Researcher: The binder covers a surface of helices, strands and loops on a PadR family transcriptional regulator from Streptosporangium sp. 'caverna'.

The target sequence is MVKMTEATYFILVALLQEPLHGYGIIKRAHEQSSGEVRLPVGTLYSALDRLSETGWVKVEREEIVNGRPRRYYRITDEGVTAVRAEAVRLQRAAFLVIRQIAVMGA

The starting binder, our first incumbent, is SEKELREDILKILKEANEEGELELSEEEFAYEEEGGSGEEGLAMNVFMAIKKGDADALMAIAKKAKMSDKTFEKIEVLWDAYEDEMAEIKKNQ

Structure prediction before any mutation:
Amino acid sequence: MVKMTEATYFILVALLQEPLHGYGIIKRAHEQSSGEVRLPVGTLYSALDRLSETGWVKVEREEIVNGRPRRYYRITDEGVTAVRAEAVRLQRAAFLVIRQIAVMGA
Amino acid sequence: SEKELREDILKILKEANEEGELELSEEEFAYEEEGGSGEEGLAMNVFMAIKKGDADALMAIAKKAKMSDKTFEKIEVLWDAYEDEMAEIKKNQ
């Protein structure tokens, strides 16, 4: 059973709405994690390599933007299935804690 | 910040050089003779191109150093982050 890292989770979540280039992924992961996930460039590209190997992410397109080459990544159907499963797992884990804290404060 | 940008560029270039994903030029060798490393000279050139917003200069530097597409993509991320930071500074003035 492969455990999904926090970095992997937020990279996949960042890609749910649309394909993104590398900085777009970093920025959206930071925004969607309320500032808690800050992806170093090396971590991002190591994760993208692993996600491509598993078939969860692929290169959508390459283009030139303002004279600068850009590579855009997309989440695959397999990646959506994986991140959905992880989200359900996290929701169940969080529910256990939230119930206990609410009982303590009541 | 400019210090963090320079440090990140240098780290990327050192790793790329160790992996054979770039080649140092004559200018980088001259910098090494002054007590610096070839990666430090290349990093300074990259930093200055980004600071000036000079895409043609950056592309020329990458071509001369024979940067792999992978190495250049990492540099592009740092460039995008720098431009975003500068845009935020101007918006708050």

Modeller: All structures and outcomes here are computed predictions, untested by experiment. The binder's fourth helix makes most of the contacts, lying across target Y23, V41 and Y45 and the strand from R68 to R71.

Researcher: Binder A81 and D84 both rest on target Y23, and D84 also hydrogen-bonds to it and forms a salt bridge with target K27. Does A81R with D84S leave predicted affinity intact?

Modeller: No, it drops sharply, and no reliable pose emerges. Arginine may crowd the tyrosine, and serine gives up the charge pairing, but their effects cannot be separated.

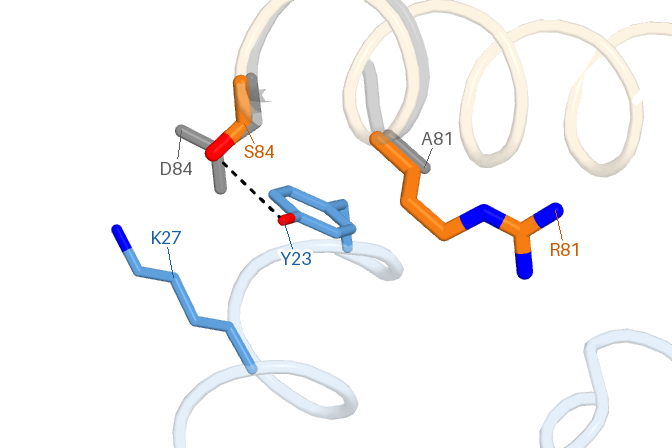
A81R and D84S beside target Y23 and K27, with old side chains gray, new ones orange and target residues blue. The close-ups each come from a single predicted structure, whose polar contacts are dashed; the discussion ignores those that don't recur across predictions.

Researcher: Binder V77 nestles among target G22, Y23, V41 and Y45. Does the modelled V77I mutant hold on as well?

Modeller: No, it is predicted to hold on far less well. Isoleucine keeps the other contacts but loses Y45, although binder D80 gains a hydrogen bond to target H21. The space may be too tight for an extra carbon.

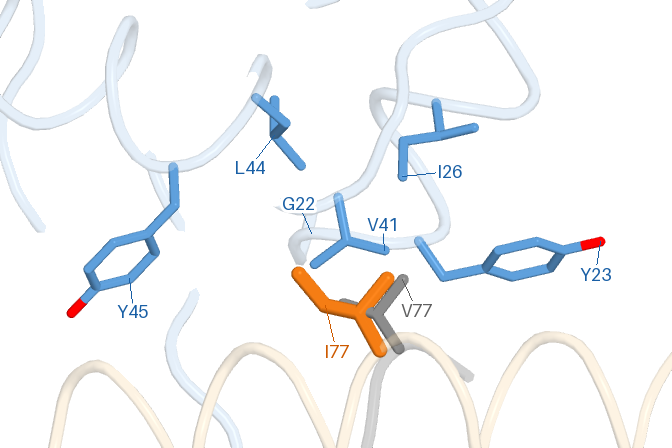
V77I among target G22, Y23, V41 and Y45.

Researcher: Binder A55 grazes target N66. Binder E73 packs against and hydrogen-bonds to target Y45 and Y73, and pairs with target R71. Imagine adding only A55R and E73D. How would predicted affinity compare?

Modeller: It would be much lower, with no dependable pose. Aspartate may fall short of glutamate's partners, though the new arginine could also be responsible.

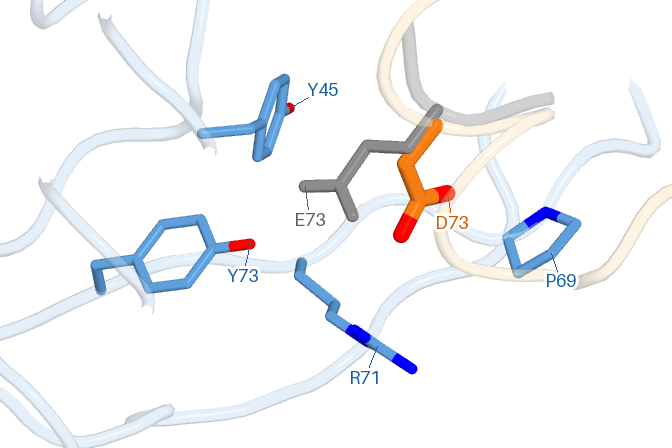
E73D near target Y45, R71 and Y73.

Researcher: Binder K74 lies against target V41 and Y45. Is K74I predicted to be a poorer binder than the incumbent?

Modeller: Yes, far poorer, and its placement is uncertain. A branched side chain may fit badly where lysine's slender chain lay.

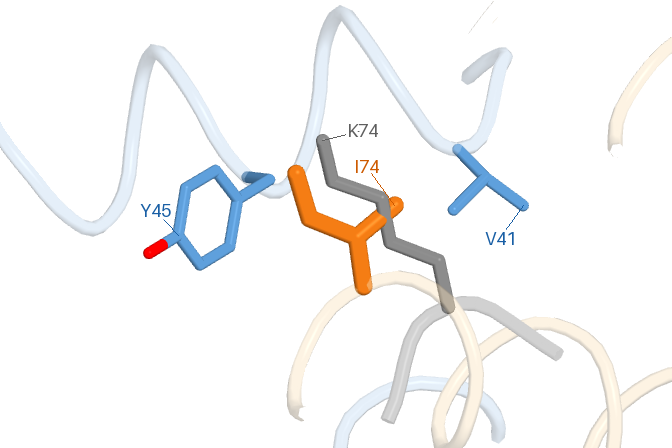
K74I beside target V41 and Y45.

Researcher: E73N with E76Q alters the binder glutamate touching target Y45, R71 and Y73, and another resting on target R68. Should I worry about predicted binding?

Modeller: Yes, it worsens greatly, leaving no convincing pose. Removing two negative charges beside the target's arginines might matter, but neither edit is isolated.

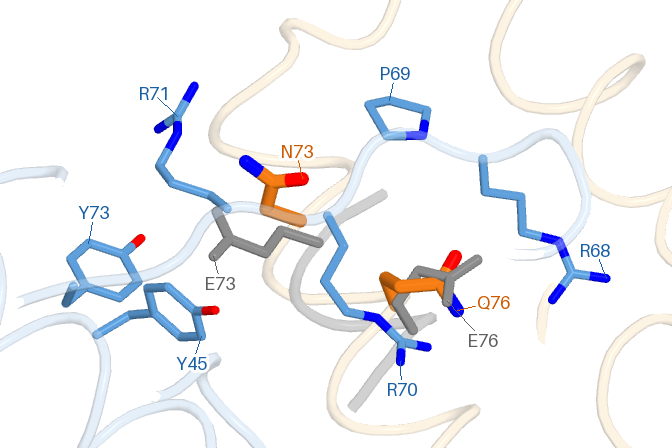
E73N and E76Q near target Y45, R68, R71 and Y73.

Researcher: K74L replaces the binder lysine lying on target V41 and Y45. Is the prediction better, worse or a tie?

Modeller: Worse by a wide margin, again without a trustworthy pose. Both leucine and isoleucine lose, suggesting that lysine's shape or charge matters beyond its hydrophobic contact.

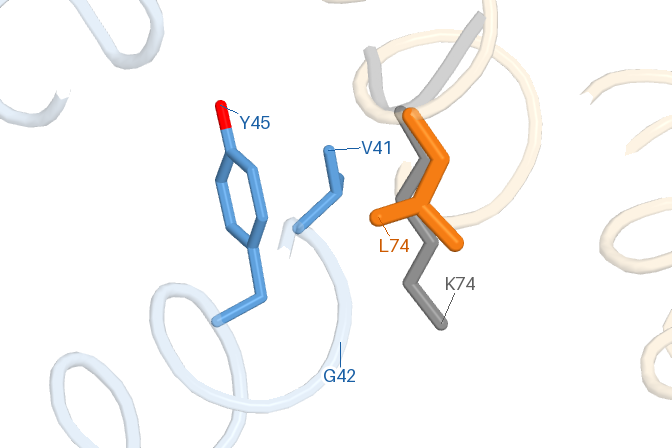
K74L beside target V41, G42 and Y45.

Researcher: Binder D84 engages target Y23 and K27. Does D84T alone preserve predicted affinity?

Modeller: No, it falls steeply, and the binder has no settled position. Threonine cannot form the salt bridge with K27, so the carboxylate probably matters, which fits the D84S mutant too.

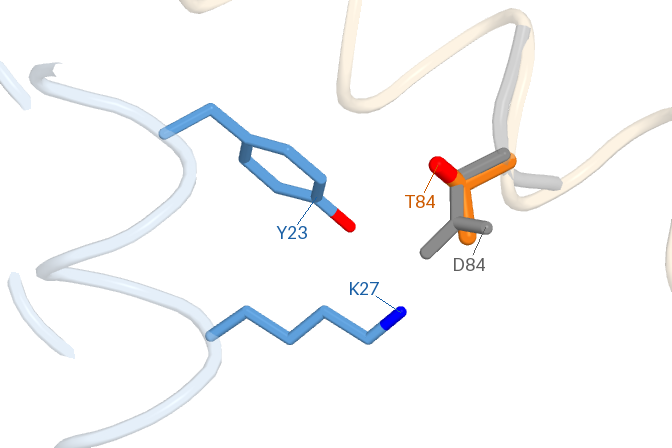
D84T beside target Y23 and K27.

Researcher: Binder M59 touches target P69, and binder W79 leans on target R68. With M59F and W79D, is the modelled hold as good?

Modeller: Yes, about as good. F59 touches target N66 instead, D79 has no lasting contact, and binder K70 loses its salt bridge with target D49. The lost contacts seem dispensable, unless the edits offset each other. The incumbent stays.

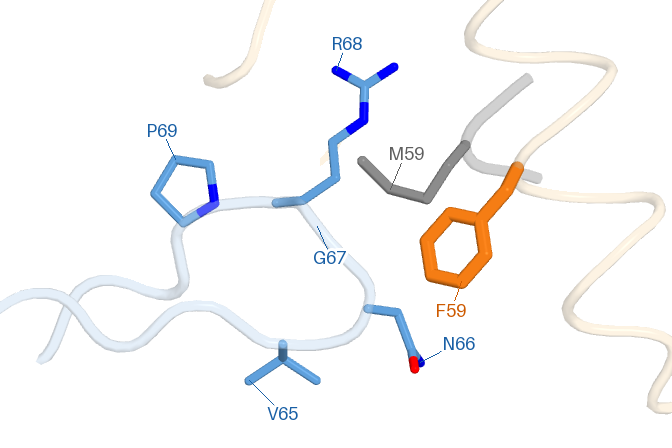
M59F near target N66 and P69.

Researcher: Binder E73 meets target Y45, R71 and Y73, while binder E83 pairs with target R68. Picture the incumbent with E73V and E83A. Where does predicted affinity land?

Modeller: Far lower, with no credible pose. Both salt bridges become impossible, and valine is short and favors helices poorly, but the cause is unresolved.

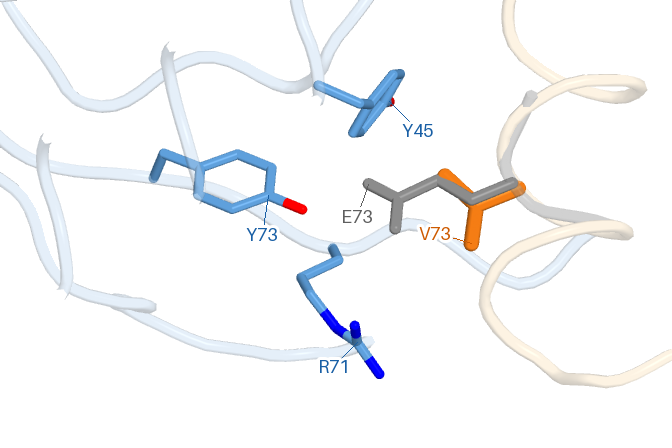
E73V laid onto the earlier design's pose, near target Y45, R71 and Y73.

Researcher: Binder V77 sits among target G22, Y23, V41 and Y45, and binder A81 on Y23. Does V77I with A81S make a poorer predicted binder?

Modeller: Yes, much poorer, and the pose is unreliable. V77I already loses alone, so this says little about serine.

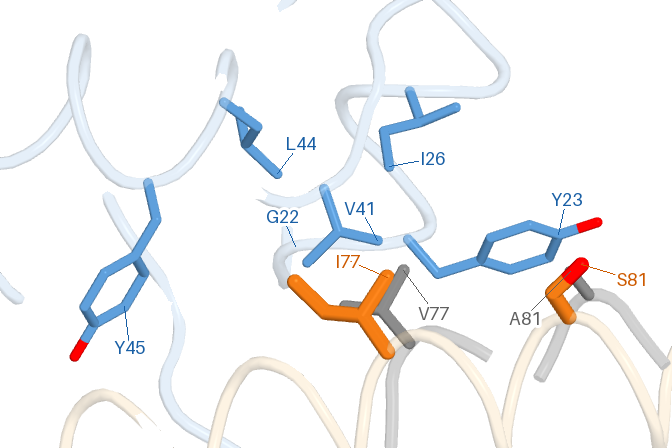
V77I and A81S near target G22, Y23, V41 and Y45.

Researcher: V77M replaces that same binder valine between target Y23 and Y45. Might it wreck predicted binding?

Modeller: Yes, it worsens severely, with no clear pose. Even a flexible side chain loses when larger than valine, which suggests limited room.

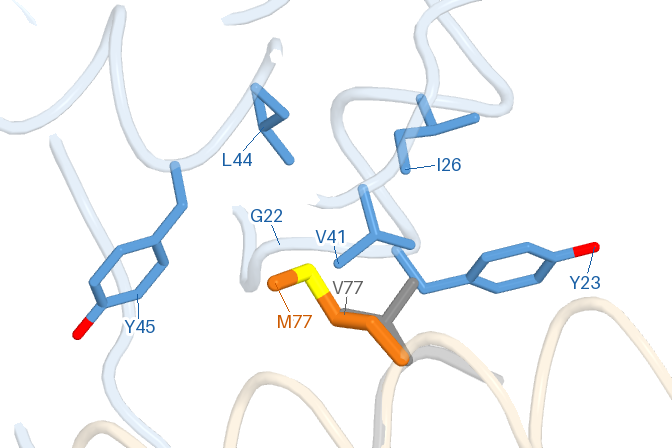
V77M among target G22, Y23, V41 and Y45.

Researcher: Binder E73 contacts target Y45, R71 and Y73, and binder E76 contacts target R68. Tag the prediction for E73L with E76N: better, worse or tie?

Modeller: Better, and this mutant becomes the incumbent. L73 packs against target Y45 and R71. N76 keeps the R68 contact, adds a backbone hydrogen bond with it, and hydrogen-bonds to the backbone of target P69. Binder I12 and A55 now reach target V41 and G67, respectively. Packing and backbone bonds plausibly outweigh the lost charges, so neither glutamate is essential, but the credit belongs to the pair.

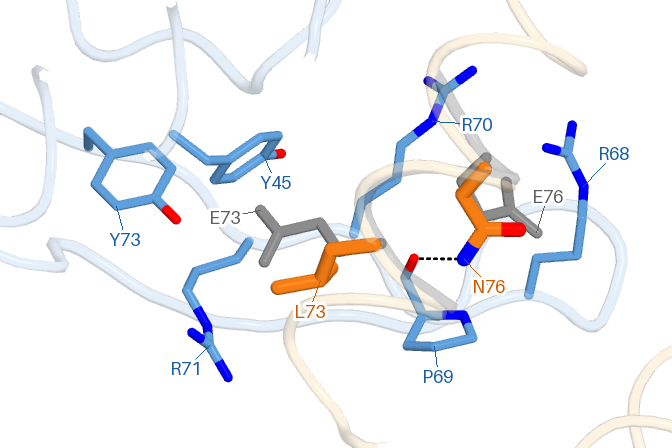
E73L and E76N beside target Y45, R68, P69 and R71.

Researcher: Binder I12, in the first helix, now rests on target V41. Does I12V leave predicted affinity intact?

Modeller: It actually increases, and the edit is kept. Valine only brushes V41. Binder L73 and N76 gain packing against target P69, while L73 leaves target Y45 and N76 loses its hydrogen bond to P69. These exchanges do not clearly explain the gain.

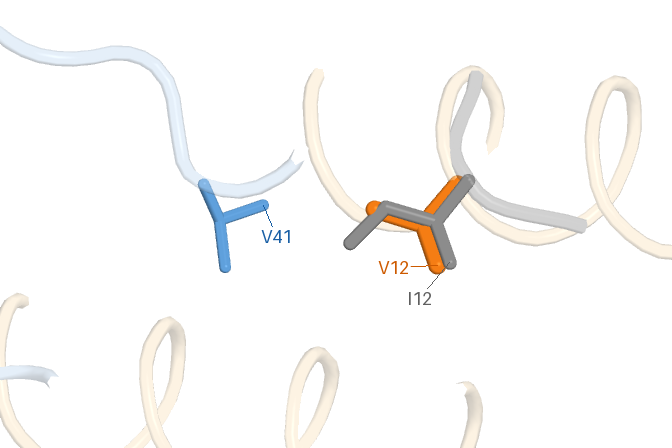
I12V beside target V41.

Researcher: Binder F72 lies on target P69, and binder V77 still touches target G22, Y23, V41 and Y45. With F72Y and V77D, does the modelled binder hold on as well?

Modeller: Yes, even better, so both edits carry forward. Y72 stays on P69. D77 packs against G22, Y23 and V41, and hydrogen-bonds to Y45 and the backbone of Y23. Binder L73 gains target R70, binder D80 bonds to target H21, and binder A55 leaves target G67. Aspartate is compact, unlike isoleucine and methionine, and may satisfy polar groups that valine cannot, although F72Y could contribute too.

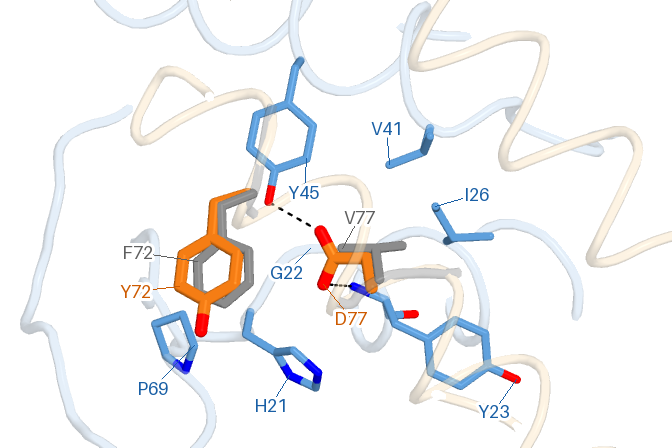
F72Y and V77D near target G22, Y23, V41, Y45 and P69.

Researcher: Binder E83 forms a salt bridge with target R68. Suppose E83L is the only difference from the incumbent. How does predicted affinity compare?

Modeller: It is roughly unchanged, and the incumbent stays. Leucine hardly reaches R68. The bridge may be redundant because binder D80 also pairs with that arginine.

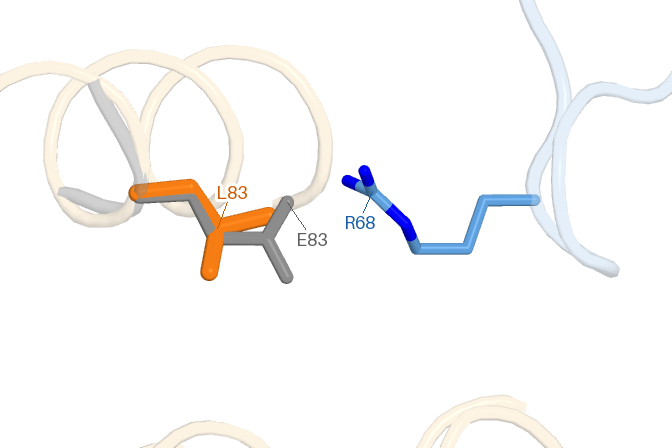
E83L beside target R68.

Researcher: Binder L73 lies along target P69, R70 and R71, and binder W79 on target R68. Is L73K with W79Y a poorer predicted binder?

Modeller: Yes, far poorer. The pose shifts, with K73 pairing with target E62 while Y79 stays on R68. Binder D8 and K11 gain hydrogen bonds to target G42 and S46. Binder K74 takes over target D49 from K70, which also leaves target Y45, and binder Y72 leaves P69. A positive charge beside the arginines may displace the helix, though W79Y is not excluded.

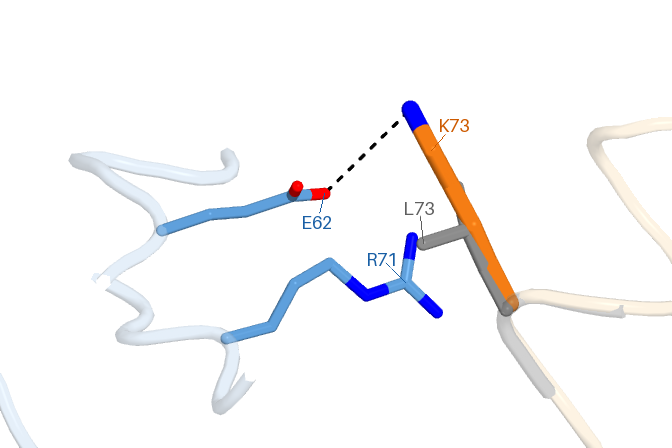
L73K near target E62 and R71, with the old binder laid onto the new pose.

Researcher: Binder K11 skims target P40, and binder A81 sits on target Y23. Should K11Y with A81T worry me, going by the prediction?

Modeller: Yes, binding is expected to worsen. Y11 makes no persistent contact, T81 stays on Y23, and binder A55 regains target G67. The contacts offer no clear explanation, though every mutant replacing A81 loses, always alongside another edit.

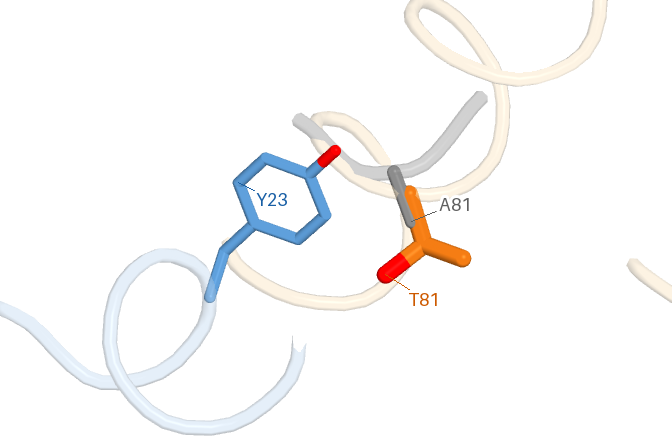
A81T beside target Y23.

Researcher: E83I replaces the binder glutamate paired with target R68. Is the prediction better, worse or a tie?

Modeller: A tie, so the incumbent stays. Like leucine, isoleucine only grazes R68, again suggesting that this bridge adds little.

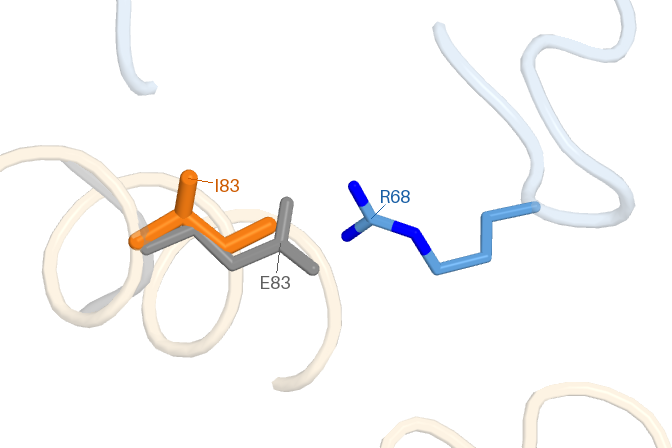
E83I beside target R68.

Researcher: Binder D80 hydrogen-bonds to target H21, packs against Y23 and pairs with R68 and R70, while binder E83 also pairs with R68. Does predicted affinity survive D80L with E83Q?

Modeller: No, it plunges, and no firm pose remains. Since position 83 tolerates other uncharged residues, D80L is the likelier cause, though the mutant also strips R68 of both acidic partners at once.

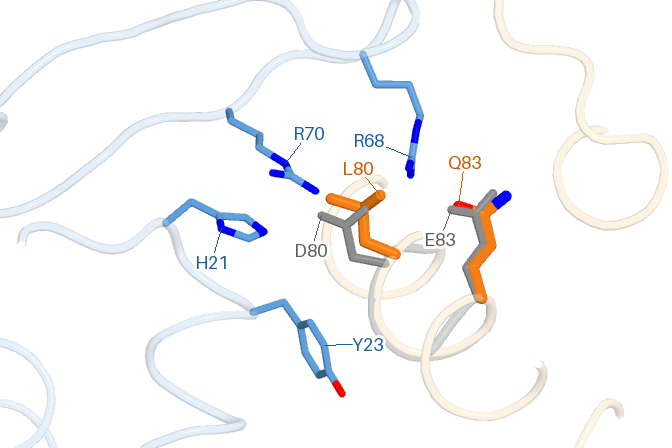
D80L and E83Q laid onto the earlier design's pose, near target H21, Y23, R68 and R70.

Researcher: Which design is best overall?

Modeller: The one carrying I12V, F72Y, E73L, N76 in place of glutamate, and V77D. It is predicted to bind far better than the start, with a confidently modelled interface.

Its sequence is SEKELREDILKVLKEANEEGELELSEEEFAYEEEGGSGEEGLAMNVFMAIKKGDADALMAIAKKAKMSDKTYLKINDLWDAYEDEMAEIKKNQ

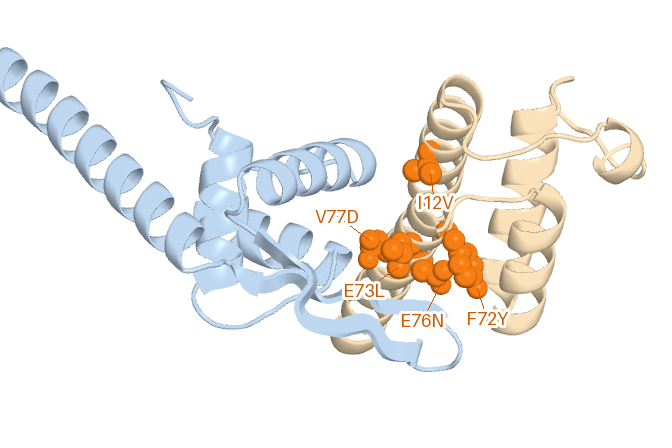
The final complex, with the target pale blue, the binder pale orange and side chains differing from the start as orange spheres.

Researcher: What does this target want from a binder?

Modeller: The predictions favor a helix presenting compact acidic side chains: binder D77 toward target Y45 and the Y23 backbone, D80 toward target H21, R68 and R70, and D84 toward target Y23 and K27. They favor binder K74 across target V41 and Y45, and binder L73 with N76 along the target strand, with an aromatic at binder 72 on target P69. Valine is preferred to isoleucine at binder 12, and alanine is the safest choice at 81. Binder 83 is tolerant, and 59 and 79 may be too.

They disfavor larger hydrophobic residues at binder 77, leucine or isoleucine at 74, and losing the carboxylate at 84. Removing the charge at 80 or putting lysine at 73 also looks risky, though that evidence comes from paired edits.